Biochemist: A phenylalanine sits amid a helical surface of our target, a DUF3231 family protein from Bacillaceae, with lysines nearby.

The target sequence is MVKNHHIFSYPQQVEYITDLSYITDVFGKRRPLNTMESGNIYFNLKKSILTKTLLLGFSKVCNLSEIREFMEKGLKVKNKHIELFSSVLQENNLHVPTLMDTEVTNSSIAPFSDKLMLFHAGSLFTVAISYYGYASVMSMRADLILHNEKSIAEDFKILSKYSHLMIKNHWLEKPPYADDRIDLRIH

The starting minibinder is SSEDEMVRKAVILLIVLMRAILRVYNDDDDDEDKEFDKQFAKMKLKKLLEALEALEKAYPDSEAIKRLKKAIDKEKEKVKKVLKEGN

In silico complex, binder last:
């Protein structure tokens, strides 16, 4: 039996989905973003701007050319994601966060080794995939689901390059056990 | 039920992740890392297929899985083809 309290406790601003076009309307007339969709896009856009800012700093201070090339490939991906999410917000007359690339300074980058910079970049892409996956699951507009799916694929390709570089440089330790974070603190 | 909703979201997430990794596997980019990217994608696809099968076994009567069955089966077949294409 369905809980009647939940049915009657919804605020008067609640609308119910009564038309399949709410979910499947990818072309032509798109409905406006709902609050969950706009929130996820805004959050992922801000995360992408932060990642871009860090990758810019890393690319300027890293020593190895292969690490710099990786940071530059990651930058191209994040620029693409920033443009994508910005355009969706603009299409819905929503505020687009300020880009931070004019705020990158040498003082904002800690003195990291190439190994540590690579590890941080890999972690940022891993976290981004998780948030894009969440956004895709929570989105009801089909175009947003596809945007997130494609963005996940692009981040996976960066993680593939990350893994290859870690292995090539003998920086990848055995699969983590419970004490994995202790090793990270040492390095 | 909230459990059925959680199962539905988990299934959708796994399908989205599988599709994303299949895009990596099928990418015709002339990147020097192309063969490594394919092996990376194969490893991720194997893990996701195992996770999906475990989820289906844990919730064999789920209405969410029944509704998504066609998409699940289509993605499983794509992954199985990739895993057979060699070492």
């Amino acid at each position: 039996m369905v809980k009647n309290h939940h049915i009657f406790s919804y605020p008067q601003q609640v609308e119910y989905i009564t038309d399949l076009s709410y979910i499947t309307d990818v072309f032509g007339k798109r409905r406006p973003l709902n609050t969950m969709e706009s929130g996820n896009i805004y959050f992922n856009l801000k995360k992408s701007i932060l990642t871009k800012t860090l990758l810019l700093g890393f690319s300027k201070v890293c020593n190895l050319s292969e690490i710099r090339e990786f940071m530059e490939k990651g930058l191209k991906v994040k620029n693409k994601h920033i443009e994508l999410f910005s355009s969706v917000l603009q299409e819905n007359n929503l505020h687009v966060p300020t880009l931070m690339d004019t705020e990158v300074t040498n003082s904002s980058i800690a003195p990291f080794s190439d190994k540590l910079m690579l590890f941080h970049a890999g972690s940022l892409f891993t976290v981004a995939i998780s948030y894009y996956g969440y956004a895709s699951v929570m989105s009801m507009r089909a175009d947003l689901i596809l945007h997130n799916e494609k963005s996940i694929a692009e981040d996976f390709k960066i993680l593939s390059k990350y893994s290859h570089l870690m292995i090539k440089n003998h920086w990848l330790e055995k699969p983590p056990y419970a004490d994995d974070r202790i090793d990270l603190r040492i390095h | 039920s909230s459990e059925d909703e959680m199962v539905r979201k988990a299934v959708i997430l796994l399908i989205v992740l599988m599709r994303a990794i299949l895009r990596v596997y099928n990418d015709d980019d002339d990147d020097e890392d192309k063969e490594f990217d394919k092996q990376f994608a194969k490893m991720k696809l194997k893990k996701l297929l195992e996770a999906l099968e475990a989820l289906e076994k844990a919730y064999p009567d789920s209405e969410a899985i029944k509704r998504l069955k066609k998409a699940i089966d289509k993605e499983k077949e794509k992954v199985k083809k990739v895993l057979k294409e060699g070492n």

Structural biologist: That is the target's Phe156. The binder has 87 residues, so higher numbers always belong to the target. All structures and outcomes here are computed, and none is measured.

Biochemist: What does p.Asp27Asn do to a loop residue that forms a salt bridge with Lys157?

Structural biologist: The variant ties with the parent sequence, our best design so far, which stays. Asn27 hardly reaches Lys157, so that bridge seems dispensable, perhaps because the binder's Asp29 also pairs with the lysine.

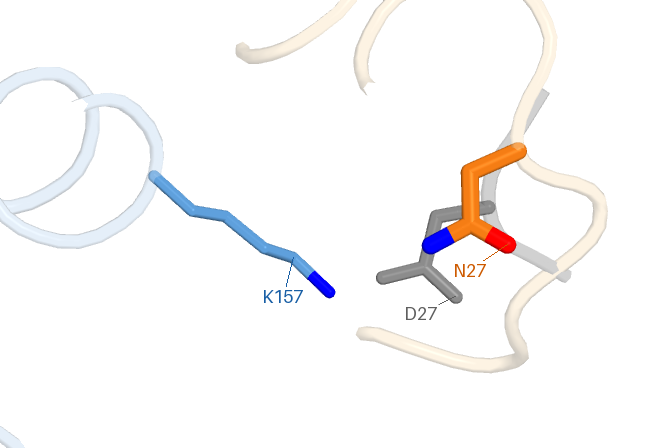
The p.Asp27Asn site beside Lys157, with the old side chain gray, the new orange and target residues blue. These views use one predicted model apiece and draw its polar contacts as dashes; the discussion ignores those that don't recur across predictions.

Biochemist: And p.Arg19Gln, where the first helix rests against Glu149?

Structural biologist: It underperforms badly in silico, with no reliable pose. A long, positive side chain probably suits this acidic spot better than a shorter, neutral one.

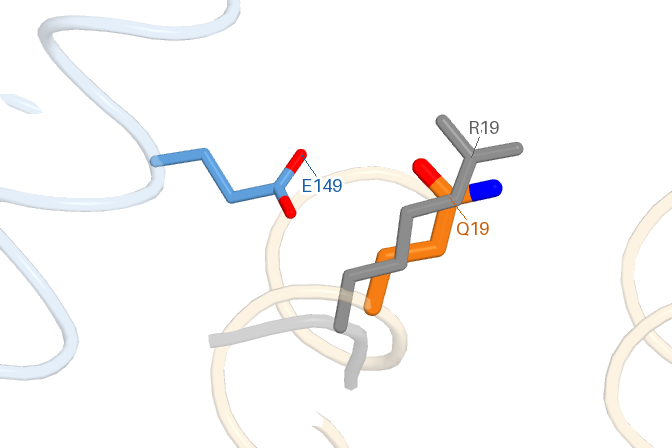
The p.Arg19Gln variant overlaid on the earlier pose, near Glu149.

Biochemist: In the second helix, Ala51 has no stable target contact. What about p.Ala51Gln?

Structural biologist: This outperforms the parent sequence in silico and takes its place. Gln51 makes no stable contact either, so the interface doesn't explain the gain.

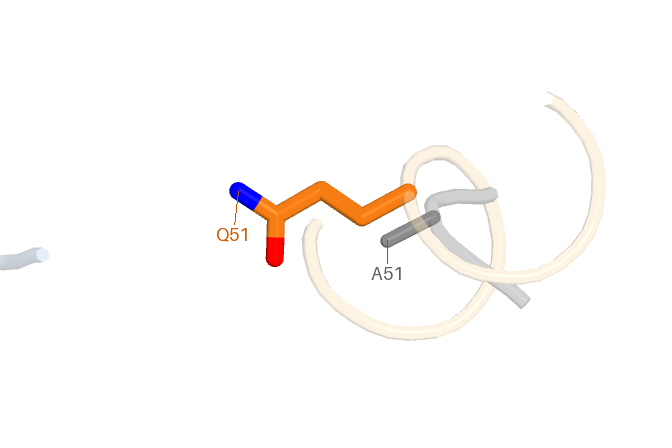
The p.Ala51Gln site, with no target residue near enough to draw.

Biochemist: Lys44 now lies against Phe156. How does p.Lys44Leu fare?

Structural biologist: In silico it underperforms by a wide margin. Leucine still meets the ring, but the pose shifts: Val24 leaves Phe156, and Asp31 and Asp37 lose their bridges to Lys161. The added hydrophobicity may favor a poorer seating.

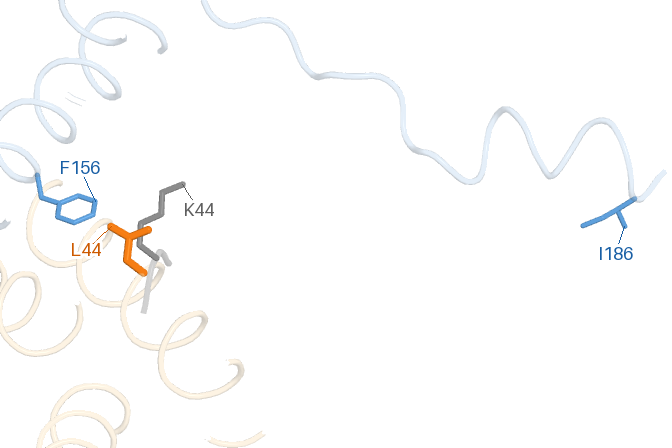
The p.Lys44Leu site with Phe156 and Ile186.

Biochemist: Take p.Asp31Glu, p.Asp37Arg and p.Leu45Ala together. Both aspartates pair with Lys161, Asp37 also hydrogen-bonds to Ser160, and Leu45 has no lasting contact.

Structural biologist: The combination outperforms in silico and becomes the parent sequence. Glu31 keeps its bridge, Arg37 lies along Lys157 and Ser160 despite the like charge, and Ala45 stays off the target. Ala20 gains contact with Phe156 as Val24 and Lys44 lose it, and Asp33 drops its hydrogen bond to His164. Repacking may help, but no single replacement can be credited.

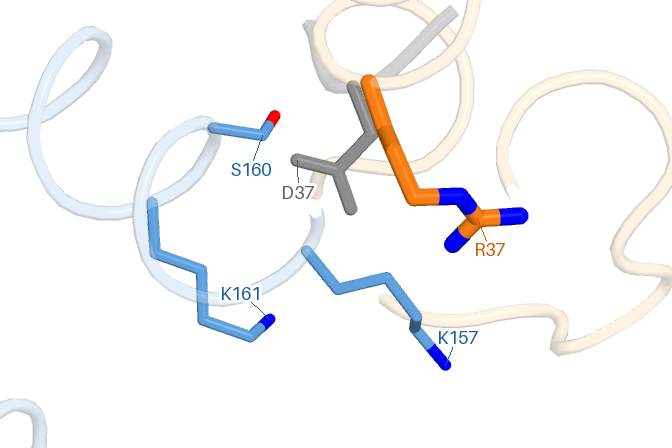
The p.Asp37Arg site with Lys157, Ser160 and Lys161.

Biochemist: Ile21 also touches Phe156. What happens with p.Ile21Phe?

Structural biologist: It underperforms in silico. The rings meet, but the binder moves. Although Arg19 gains a bridge to Glu149, Lys9 leaves Met138 and Phe40 leaves Ser163. The larger side chain probably fits poorly here.

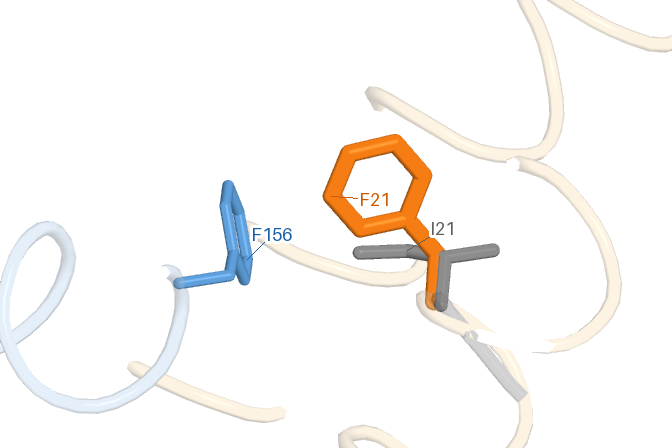
The p.Ile21Phe site beside Phe156, with the old binder overlaid on the new pose.

Biochemist: Consider p.Ile12Val, p.Ala20Lys and p.Arg37Asn. Ile12 touches Val137, Ala20 nestles against Ile152, Ala153 and Phe156, and Arg37 contacts Lys157 and Ser160.

Structural biologist: That variant underperforms severely in silico and has no dependable pose. Lysine in alanine's snug, nonpolar space is a plausible cause, though it isn't tested alone.

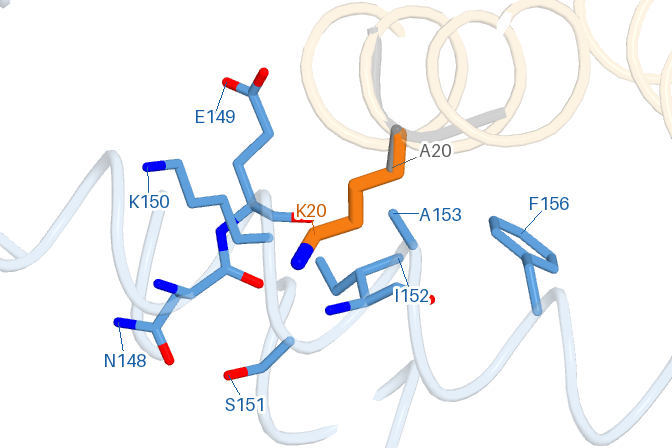
The p.Ala20Lys site overlaid on the earlier pose, with Glu149, Ile152, Ala153 and Phe156.

Biochemist: And p.Ala71Ile, at a third-helix position without steady target contact?

Structural biologist: The result is essentially unchanged. Ile71 doesn't engage the target either, and Arg23 nears the like-charged Lys150 at no evident cost.

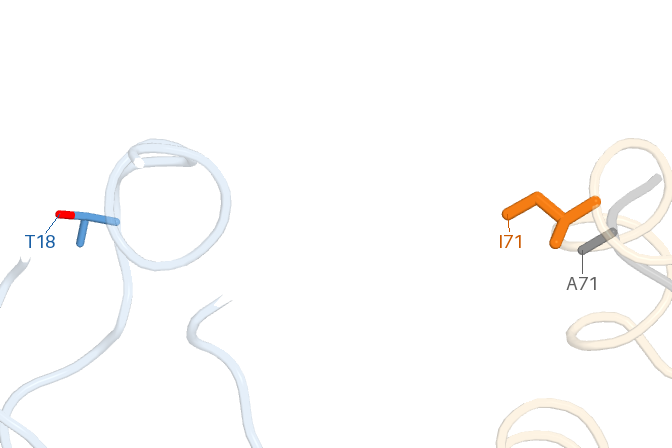
The p.Ala71Ile site with the target's Thr18.

Biochemist: What does p.Ile21Ala do at the contact with Phe156?

Structural biologist: It comes out level with the parent sequence. Alanine only grazes the ring, while Arg19 bridges to Glu149 and Asp27 rests against Lys157. Position 21 seems to tolerate shrinking better than growing.

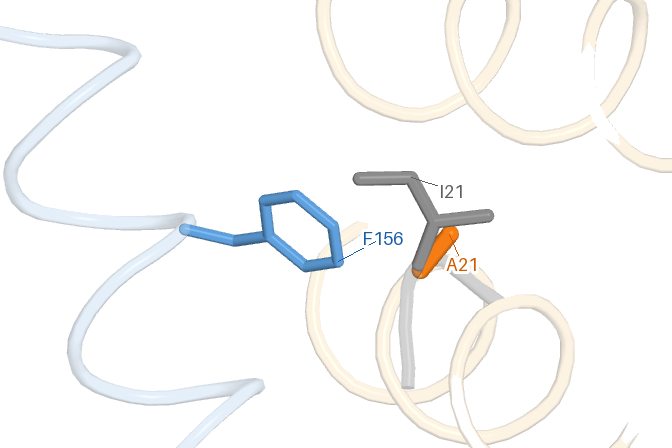
The p.Ile21Ala site beside Phe156.

Biochemist: How about p.Leu22Met, p.Arg67Asn and p.Gly86Lys, where no original residue holds a target contact?

Structural biologist: They make no appreciable difference. The new residues also stay out of the interface, which is probably why.

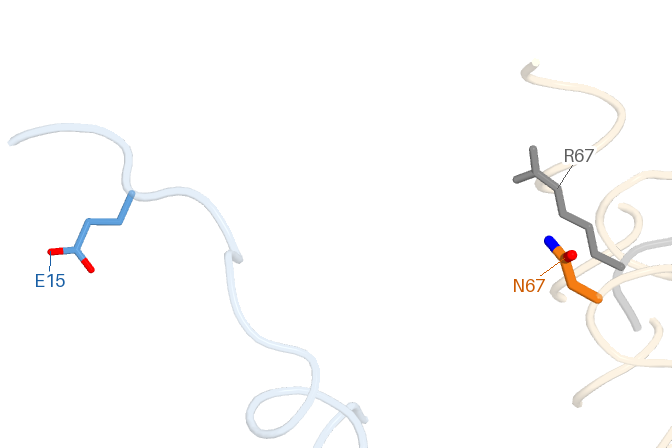
The p.Arg67Asn site with the target's Glu15.

Biochemist: Lys9 leans on Val137 and Met138. What comes of p.Lys9Pro?

Structural biologist: Another tie. Proline merely brushes Val137 and can disturb a helix, so this edge of the interface appears forgiving.

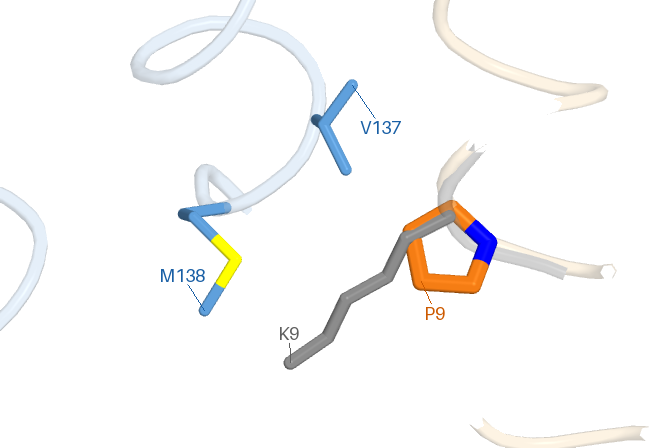
The p.Lys9Pro site with Val137 and Met138.

Biochemist: Now p.Val16Tyr, p.Phe36Ile and p.Arg37Ser. Val16 touches Ser136, Phe36 covers Ser163, His164 and Ile167, and Arg37 lies by Lys157 and Ser160.

Structural biologist: Together they underperform heavily in silico. Tyr16 adds Val137 and Ile145, and Ser37 hydrogen-bonds to Ser160, but Ile36 reaches only Ser160 and His164. Asp33 picks up the target's Lys73, while the Asp29 and Glu31 bridges disappear and Phe40 leaves Ser163. Those losses may outweigh the gains, though the blame can't be divided.

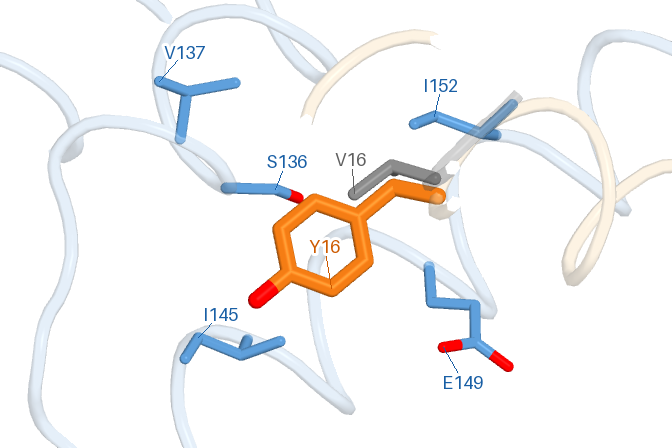
The p.Val16Tyr site with Ser136, Val137, Ile145, Glu149 and Ile152.

Biochemist: What about p.Lys9Arg, p.Phe40Tyr and p.Ala71Arg? Lys9 meets Val137 and Met138, Phe40 spans Phe156, Leu159, Ser160 and Ser163, and Ala71 holds no contact.

Structural biologist: The variant matches the parent sequence, which stays. Arg9 keeps lysine's partners, Tyr40 keeps all but Phe156, and Arg71 remains unengaged. Retaining a ring at 40 probably preserves enough packing.

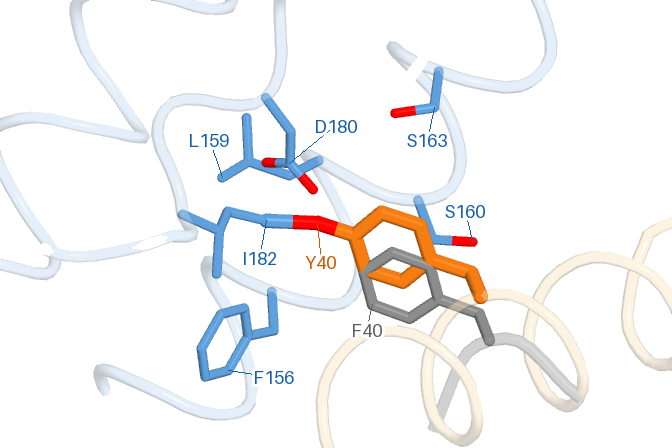
The p.Phe40Tyr site with Phe156, Leu159, Ser160 and Ser163.

Biochemist: And p.Val16His, p.Ile21Trp and p.Phe40Leu, changing the contact with Ser136 and the residues flanking Phe156?

Structural biologist: In silico, this set underperforms. His16 adds a hydrogen bond to Glu149, and Trp21, Leu17 and Val24 all meet Phe156, but Leu40 retains only Ser160. Bulk at 21 or the missing ring at 40 could be responsible.

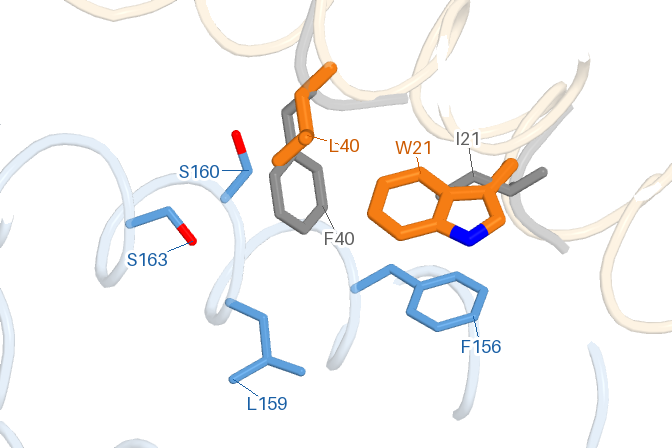
The p.Phe40Leu and p.Ile21Trp sites with Phe156, Leu159, Ser160 and Ser163.

Biochemist: Take p.Arg23Asn, p.Phe36Leu and p.Arg37Leu. Arg23 bridges to Glu149 and touches Lys150 and Ala153, Phe36 covers the His164 patch, and Arg37 contacts Lys157 and Ser160.

Structural biologist: The variant underperforms sharply in silico. Asn23 scarcely reaches Ala153, Leu36 keeps only His164, and Leu37 only Lys157. Arg19 gains a bridge to Glu149, apparently too little to offset those combined losses.

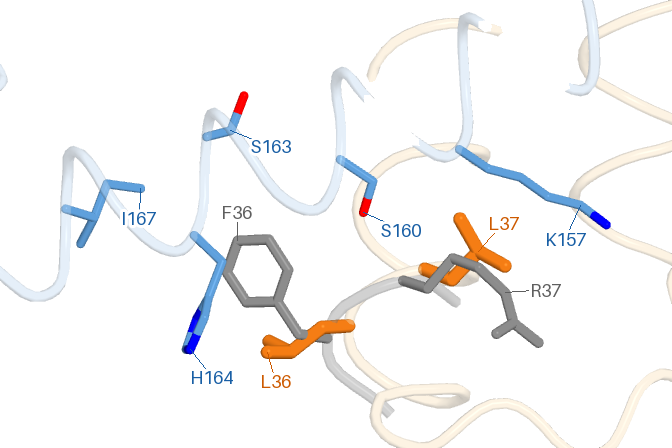
The p.Phe36Leu and p.Arg37Leu sites with Lys157, Ser160, Ser163, His164 and Ile167.

Biochemist: Which design is best overall?

Structural biologist: The one carrying p.Asp31Glu, p.Asp37Arg, p.Leu45Ala and p.Ala51Gln. It far outperforms the start in silico, with a confidently predicted interface.

Its sequence is SSEDEMVRKAVILLIVLMRAILRVYNDDDDEEDKEFRKQFAKMKAKKLLEQLEALEKAYPDSEAIKRLKKAIDKEKEKVKKVLKEGN

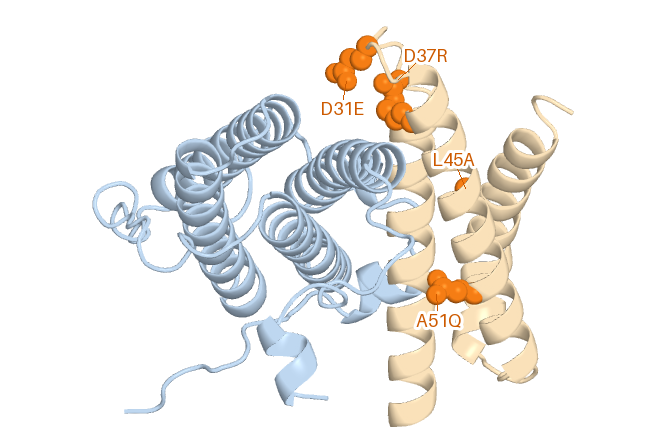
The final complex, with the target pale blue, the binder pale orange and side chains changed from the start as orange spheres.

Biochemist: So what does this target want from a binder?

Structural biologist: The predictions favor a first helix with nonpolar residues at 12, 13, 16 and 17 along the surface from Gly133 to Ile152, and Arg19 by Glu149. Near Phe156 they favor modest size at 21 and disfavor leucine at 44. Acidic loop residues face Lys157 and Lys161, though the charge at 27 is expendable, as is the packing at 9.

From combined replacements alone, they also suggest keeping Ala20 small, Arg23 paired with Glu149, arginine at 37, and aromatic rings at 36 and 40 over the stretch from Leu159 to Ile167. Avoid crowding Phe156, or gaining a local contact at the expense of the pose and the loop's salt bridges.